The target was an HPt domain-containing protein from Pseudoalteromonas: MFNPNTIQQLKDDVGVDVLTQLMQVFLTESTKLVEQLTAKSVQQSEIERLAHSLKSCARSYGADQLADIAADIENAAKSSPELAIIESKISLLSEVHKKTLNSLPKLN

The starting binder was a nanobody of 119 residues: EVQLVESGGGLVKPGGSLRLSCAASGFFAHQWVEFWFRQAPGKEREFVSAIWPVKDFYYADSVKGRFTISRDNAKNSLYLQMNSLRAEDTAVYYCVTVMKVKTFTGVYWGQGTLVTVSS

Backbone model:
Amino acid sequence: MFNPNTIQQLKDDVGVDVLTQLMQVFLTESTKLVEQLTAKSVQQSEIERLAHSLKSCARSYGADQLADIAADIENAAKSSPELAIIESKISLLSEVHKKTLNSLPKLN
Amino acid sequence: EVQLVESGGGLVKPGGSLRLSCAASGFFAHQWVEFWFRQAPGKEREFVSAIWPVKDFYYADSVKGRFTISRDNAKNSLYLQMNSLRAEDTAVYYCVTVMKVKTFTGVYWGQGTLVTVSS
Repeated sequence: MFNPNTIQQLKDDVGVDVLTQLMQVFLTESTKLVEQLTAKSVQQSEIERLAHSLKSCARSYGADQLADIAADIENAAKSSPELAIIESKISLLSEVHKKTLNSLPKLN
Repeated sequence: EVQLVESGGGLVKPGGSLRLSCAASGFFAHQWVEFWFRQAPGKEREFVSAIWPVKDFYYADSVKGRFTISRDNAKNSLYLQMNSLRAEDTAVYYCVTVMKVKTFTGVYWGQGTLVTVSS
């Protein structure tokens, strides 16, 4: 879900046309990062970096639920090498991302 | 103070090349998504290219294969290498950052640099 205050700030700043273009780039990048994190081939050494990037980009666009789960994955990768804990956090990621994508029509 | 300053625009013949630069100050460009947008006379602003902190690159279909976005972290600068230029590329080009400062997300624009592609 998108933070309505953040979306309104962006609309007021750049208008709907530019905001739409910014959002398309964000969604493409966030989808790529989610696909990389959920891939069976993901290297454990990459998880912290990918999760950090997803957290930062999601937070900037007001996708706070997505940013929160990305932060949990990042923290798990930093502090616990136990793969099962990291995987349980990642398993939530696809659902939260899907909910975030589905909320886009409500921005208009 | 957040500032973006573009340079490198000019007059070039079709098929030529230009390299645009954007000097960022007041923030670290590698921490945020950076864009090039352009506005042709009488048209709306349109997306050209983006670079993300993880060095993922995005291009409008109209510029794929001809334009290359890059970033130099040491100089805190963004670049757009434009090759095989066409008359349709004539526009003011803007460097743009989307950045969250505390509770607010802002979109910061440079002043623009004019690129004219003409025979």

The site lay on the target's helices, with hydrophobic Val14, Val18, Leu22 and Val25 alongside polar residues such as Glu29, Lys32, Arg59 and Ser60. The nanobody met it with all three CDR loops and part of its framework. Numbering here is sequential along each chain and follows no antibody scheme. All structures and outcomes were computed, and none was confirmed by experiment. Each variant was built from and compared with the baseline, the best design up to that point.

Predicted affinity after F35V stood far below that of the baseline. In CDR1, Phe35 had rested against target Leu22 and Val25, and with valine the binder could not be placed reliably. The shorter side chain probably failed to reach this hydrophobic pair.

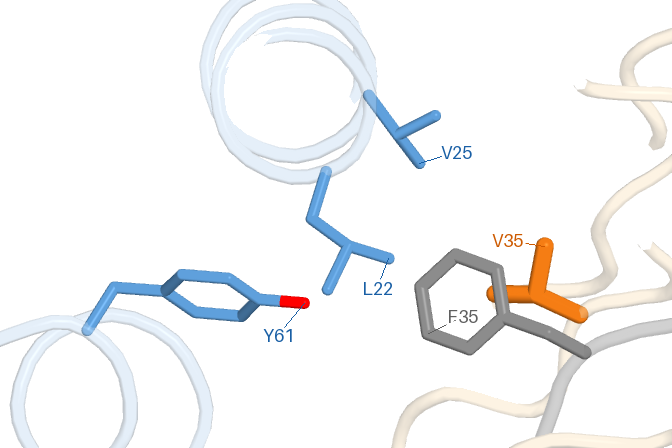
F35V is shown near target Leu22, Val25 and Tyr61, with the old side chain gray, the new one orange and target residues blue. Here and below, any dashes link polar atoms that lie close in one sampled model; the text goes by what most predictions agree on, which may be fewer bonds.

Given V98D, the variant was expected to fall far short of the baseline in binding. Val98 in CDR3 had touched target Leu22, whereas the variant had no dependable pose. Burying a charge beside leucine was a likely cost.

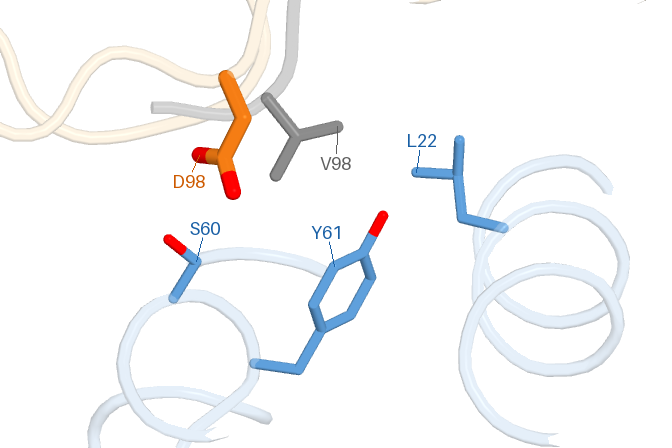
V98D is laid onto the baseline's pose beside target Leu22, Ser60 and Tyr61.

For K100S, computed binding went down. Both lysine and serine at this CDR3 position contacted target Arg59, and framework Trp109 even gained a contact with target Val14, so the contacts did not explain the decline.

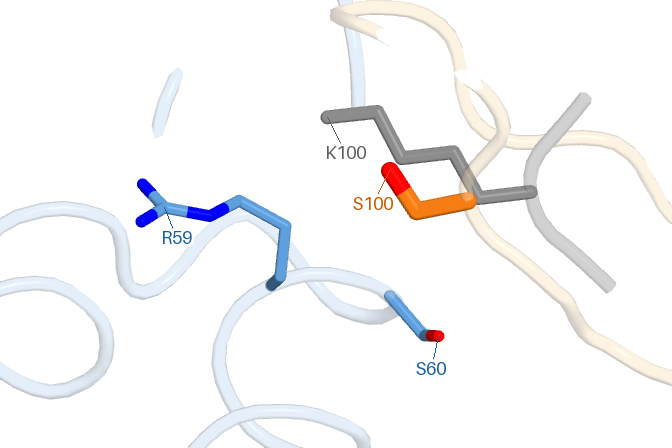
K100S is shown with target Arg59 and Ser60.

With K100H, the binder's modelled hold on the target tightened. Histidine kept the contact with target Arg59 and added Ser60. It may also have helped to remove lysine's positive charge from beside an arginine, although serine had shown that this alone was insufficient. His100 entered the baseline.

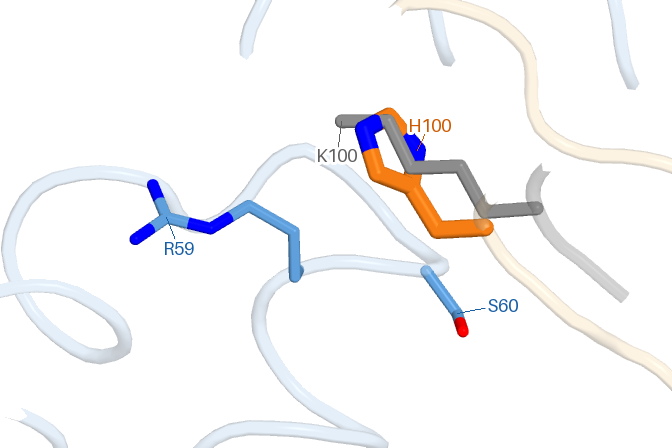
K100H is shown with target Arg59 and Ser60.

The V107F variant seemed, in the prediction, to bind far less strongly than the baseline. Val107 in CDR3 had lain against target Val14 and made a backbone hydrogen bond to target Asp13. No convincing complex emerged with phenylalanine, suggesting too little room for a ring.

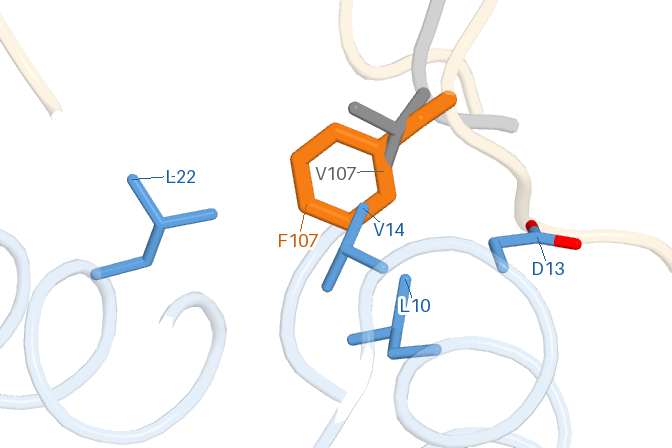
V107F is shown among target Leu10, Asp13, Val14 and Leu22.

Computed affinity after H100F dropped far below the baseline's. Phenylalanine touched target Arg59 and Ser60 just as histidine had, leaving the loss unexplained by contacts. These polar neighbours may have suited a small polar ring better than a purely hydrophobic one.

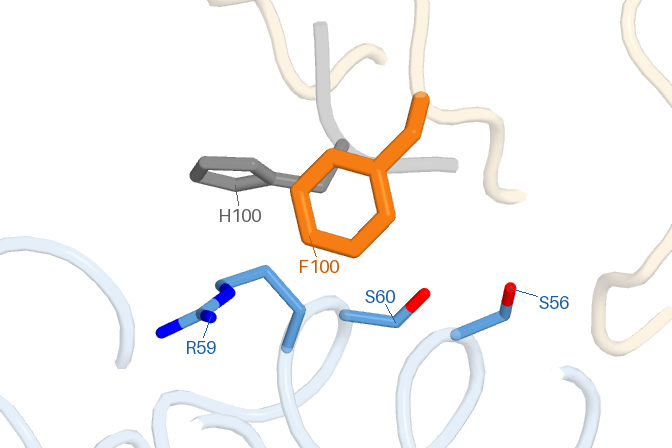
H100F is shown beside target Ser56, Arg59 and Ser60.

Given V98I, binding was expected to fall short of the baseline's. Isoleucine retained valine's contact with target Leu22 and also reached Ser60 and Tyr61, while binder Thr105 picked up target Thr6. The added contacts may have reflected crowding more than a good fit.

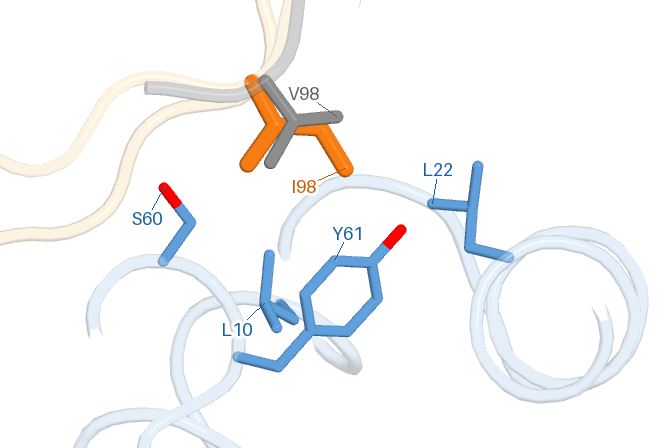
V98I is shown among target Leu10, Leu22, Ser60 and Tyr61.

For V54L, predicted binding went up. This CDR2 position touched target Arg49, Leu50 and Ser53 both before and after, so no new partner accounted for the gain. The longer leucine perhaps filled the same space more snugly. Leu54 joined His100 in the baseline.

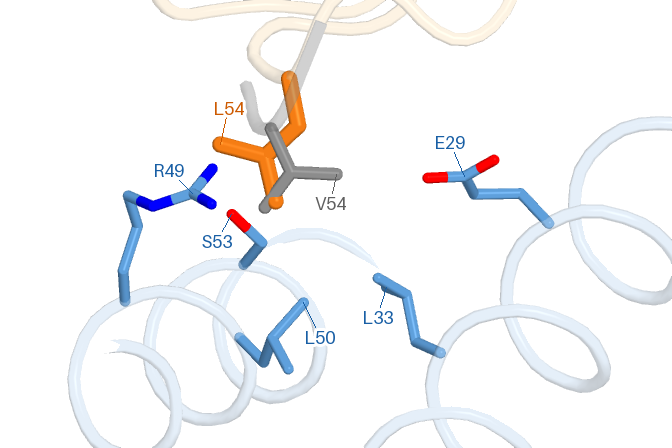
V54L is shown with target Glu29, Leu33, Arg49, Leu50 and Ser53.

With V107F, now made on the Leu54 baseline, the modelled hold loosened sharply. Valine had still sat against target Val14, and phenylalanine again left the binder's placement uncertain. The change in CDR2 apparently did nothing to accommodate bulk here.

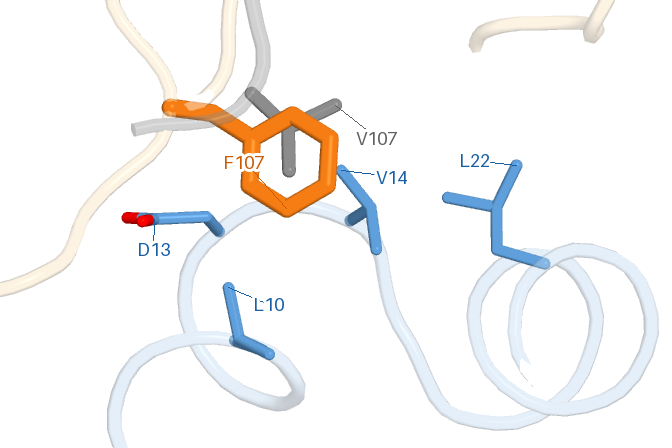
V107F is shown near target Leu10, Asp13, Val14 and Leu22.

The T105S variant was predicted to bind much less strongly than the baseline. In CDR3, serine preserved threonine's backbone hydrogen bond to target Gln9, its contacts with target Leu10 and Ser60, and its hydrogen bond to the Ser60 backbone. It even added a bond to the backbone of target Arg59, but binder Phe104 lost contact with Gln9. Threonine's methyl group may have helped to shape the loop.

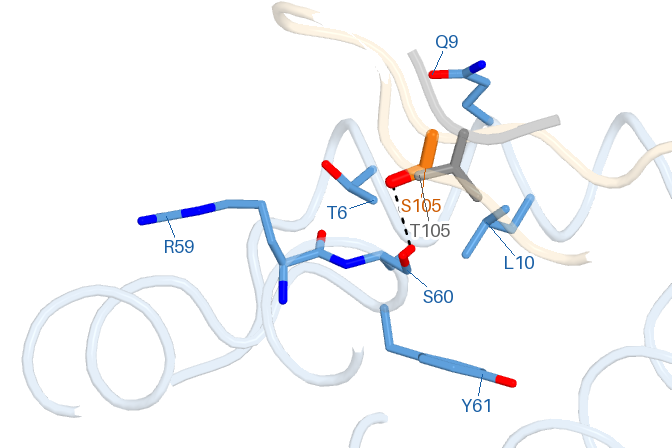
T105S is shown with target Gln9, Leu10, Arg59 and Ser60.

Predicted affinity after V98L lay far below that of the baseline. Valine had contacted target Leu22 and Tyr61 in this baseline, while leucine gave no trustworthy arrangement. Together with isoleucine, this suggested that size and shape mattered as well as hydrophobicity.

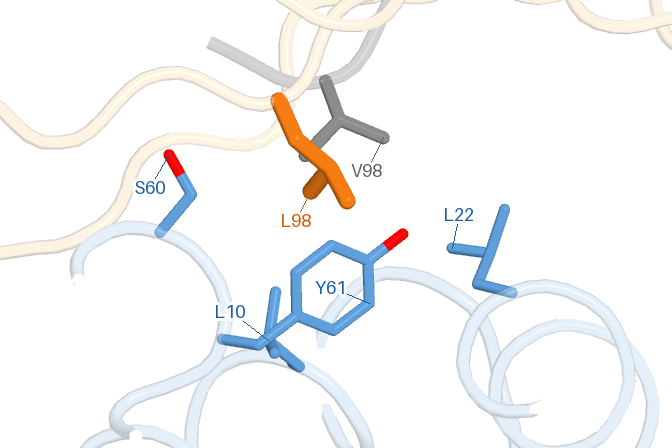
V98L is shown among target Leu10, Leu22, Ser60 and Tyr61.

Given F35S, the variant was expected to trail the baseline by a wide margin. Where phenylalanine had covered target Leu22 and Val25, serine only grazed Leu22. Binder Val98 also lost Leu22, and framework Arg45 lost its backbone hydrogen bond to target Gln21. Despite some new contacts elsewhere, the ring appeared necessary to seat the surrounding interface.

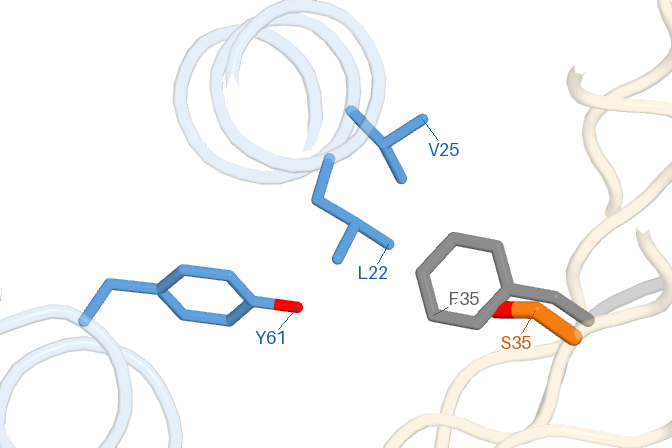
F35S is shown near target Leu22, Val25 and Tyr61.

For D56Q, computed binding went down steeply. Asp56 in CDR2 had formed a salt bridge with target Lys32 while lying close to the like charge of target Glu29. Glutamine kept only the Glu29 contact, so the bridge was probably worth more than relief from that repulsion.

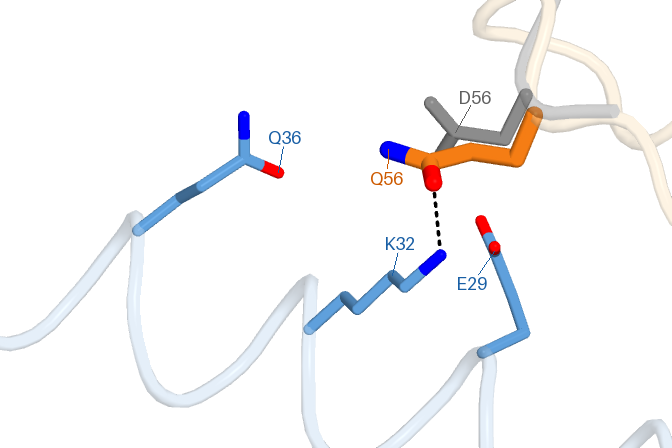
D56Q is shown with target Glu29, Lys32 and Gln36.

With V33E, the binder's predicted hold tightened. Val33 in CDR1 had scarcely reached target Tyr61, whereas glutamate lay against it and formed a hydrogen bond. Binder Tyr58 gained contact with target Val25, and binder Val98 lost Tyr61. A longer side chain able to accept a bond from the tyrosine hydroxyl plausibly explained the gain. Glu33 was carried forward with Leu54 and His100.

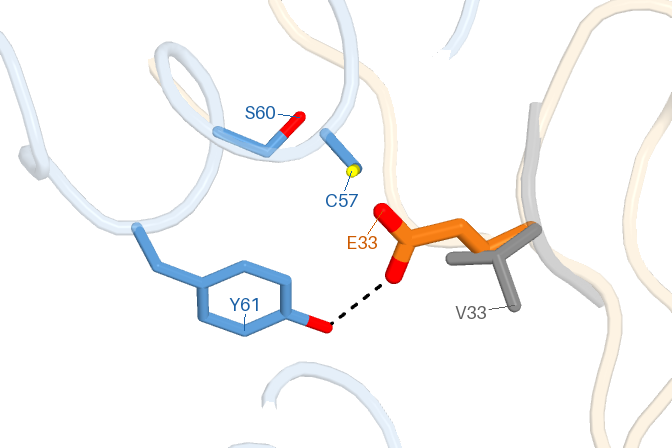
V33E is shown beside target Cys57, Ser60 and Tyr61.

Made on the Glu33 baseline, the D56Q variant seemed in the prediction to bind less strongly. The salt bridge to target Lys32 disappeared again, and binder Leu54 lost touch with target Leu50. The repeat supported the value of a negative charge here.

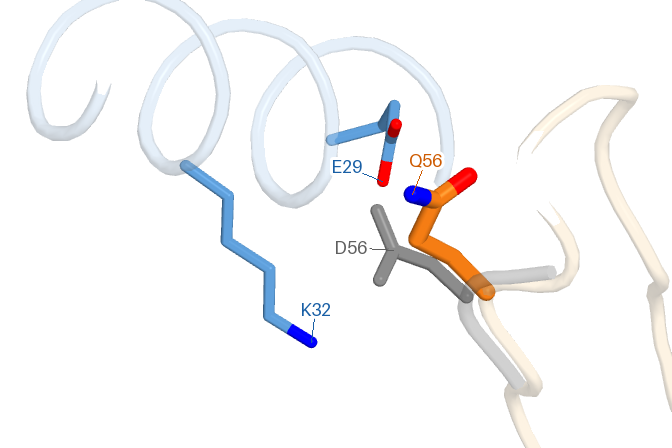
D56Q is shown with target Glu29 and Lys32.

Modelled affinity after V107L stood far below the baseline's. Valine had contacted target Val14, but the leucine variant could not be positioned with confidence. Even one extra carbon, with different branching, was apparently a poor fit.

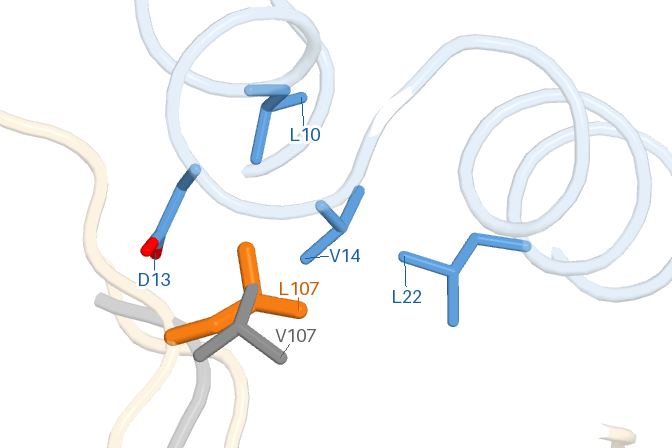
V107L is shown among target Leu10, Asp13, Val14 and Leu22.

Given V98E, binding was expected to fall far short of the baseline's. Valine had rested on target Leu22, and glutamate yielded no reliable complex. It probably combined the drawbacks inferred earlier at this position, buried charge and excess size.

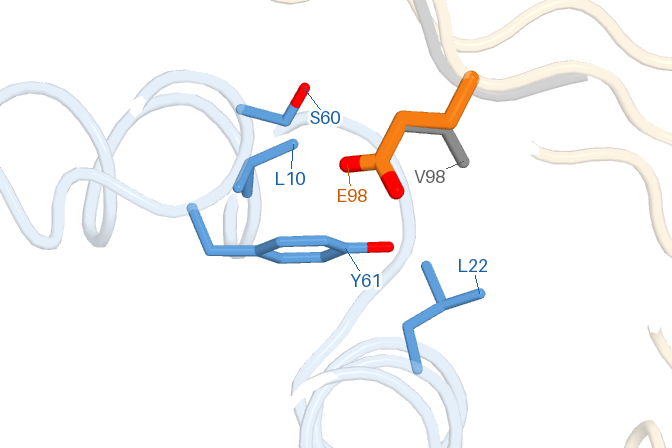
V98E is laid onto the baseline's pose near target Leu10, Leu22, Ser60 and Tyr61.

For W52G, predicted binding went down. Trp52 in CDR2 had spanned target Val25, Phe26, Glu29 and Cys57, while glycine merely brushed Glu29. Binder Leu54 also lost its packing against target Arg49, as did binder Asp56 against Glu29. The broad indole ring likely both covered the target and supported its own loop.

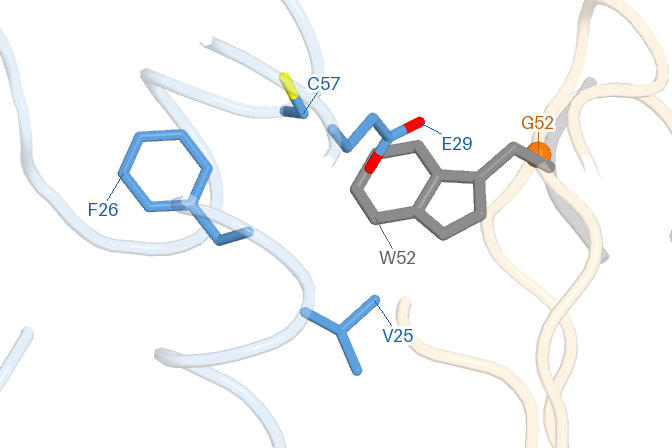
W52G is shown with target Val25, Phe26, Glu29 and Cys57.

The best design overall carried V33E+V54L+K100H and was predicted, in a confidently modelled complex, to bind far better than the starting nanobody: EVQLVESGGGLVKPGGSLRLSCAASGFFAHQWEEFWFRQAPGKEREFVSAIWPLKDFYYADSVKGRFTISRDNAKNSLYLQMNSLRAEDTAVYYCVTVMHVKTFTGVYWGQGTLVTVSS

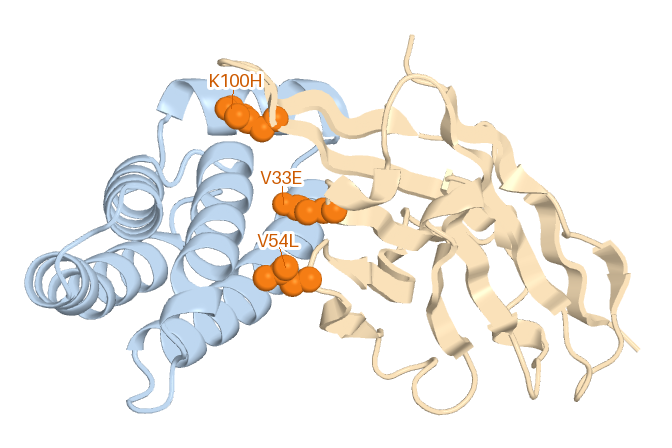
The whole final complex is shown with the target pale blue, the binder pale orange and the side chains of V33E+V54L+K100H as orange spheres.

The predictions favored a binder that covered the target's hydrophobic stretch with closely fitted side chains. That meant large aromatic rings at binder positions 35 and 52, over target Leu22, Val25 and Phe26, and compact valines at binder positions 98 and 107, against target Leu22 and Val14. Binder Phe37, Arg45, Phe47, Tyr58, Phe104 and Trp109 also formed part of the interface, although no replacement tested them.

Elsewhere on the binder, the predictions favored glutamate at 33 to hydrogen-bond with target Tyr61, aspartate at 56 to pair with target Lys32, and histidine at 100 beside target Arg59 and Ser60. Leucine suited position 54, against target Arg49, Leu50 and Ser53, and threonine suited 105, against target Leu10 and Ser60. The replacements to avoid were those that shrank 35, 52 or 105, enlarged 98 or 107, put an acid at 98, removed the charge at 56, or placed serine or phenylalanine at 100.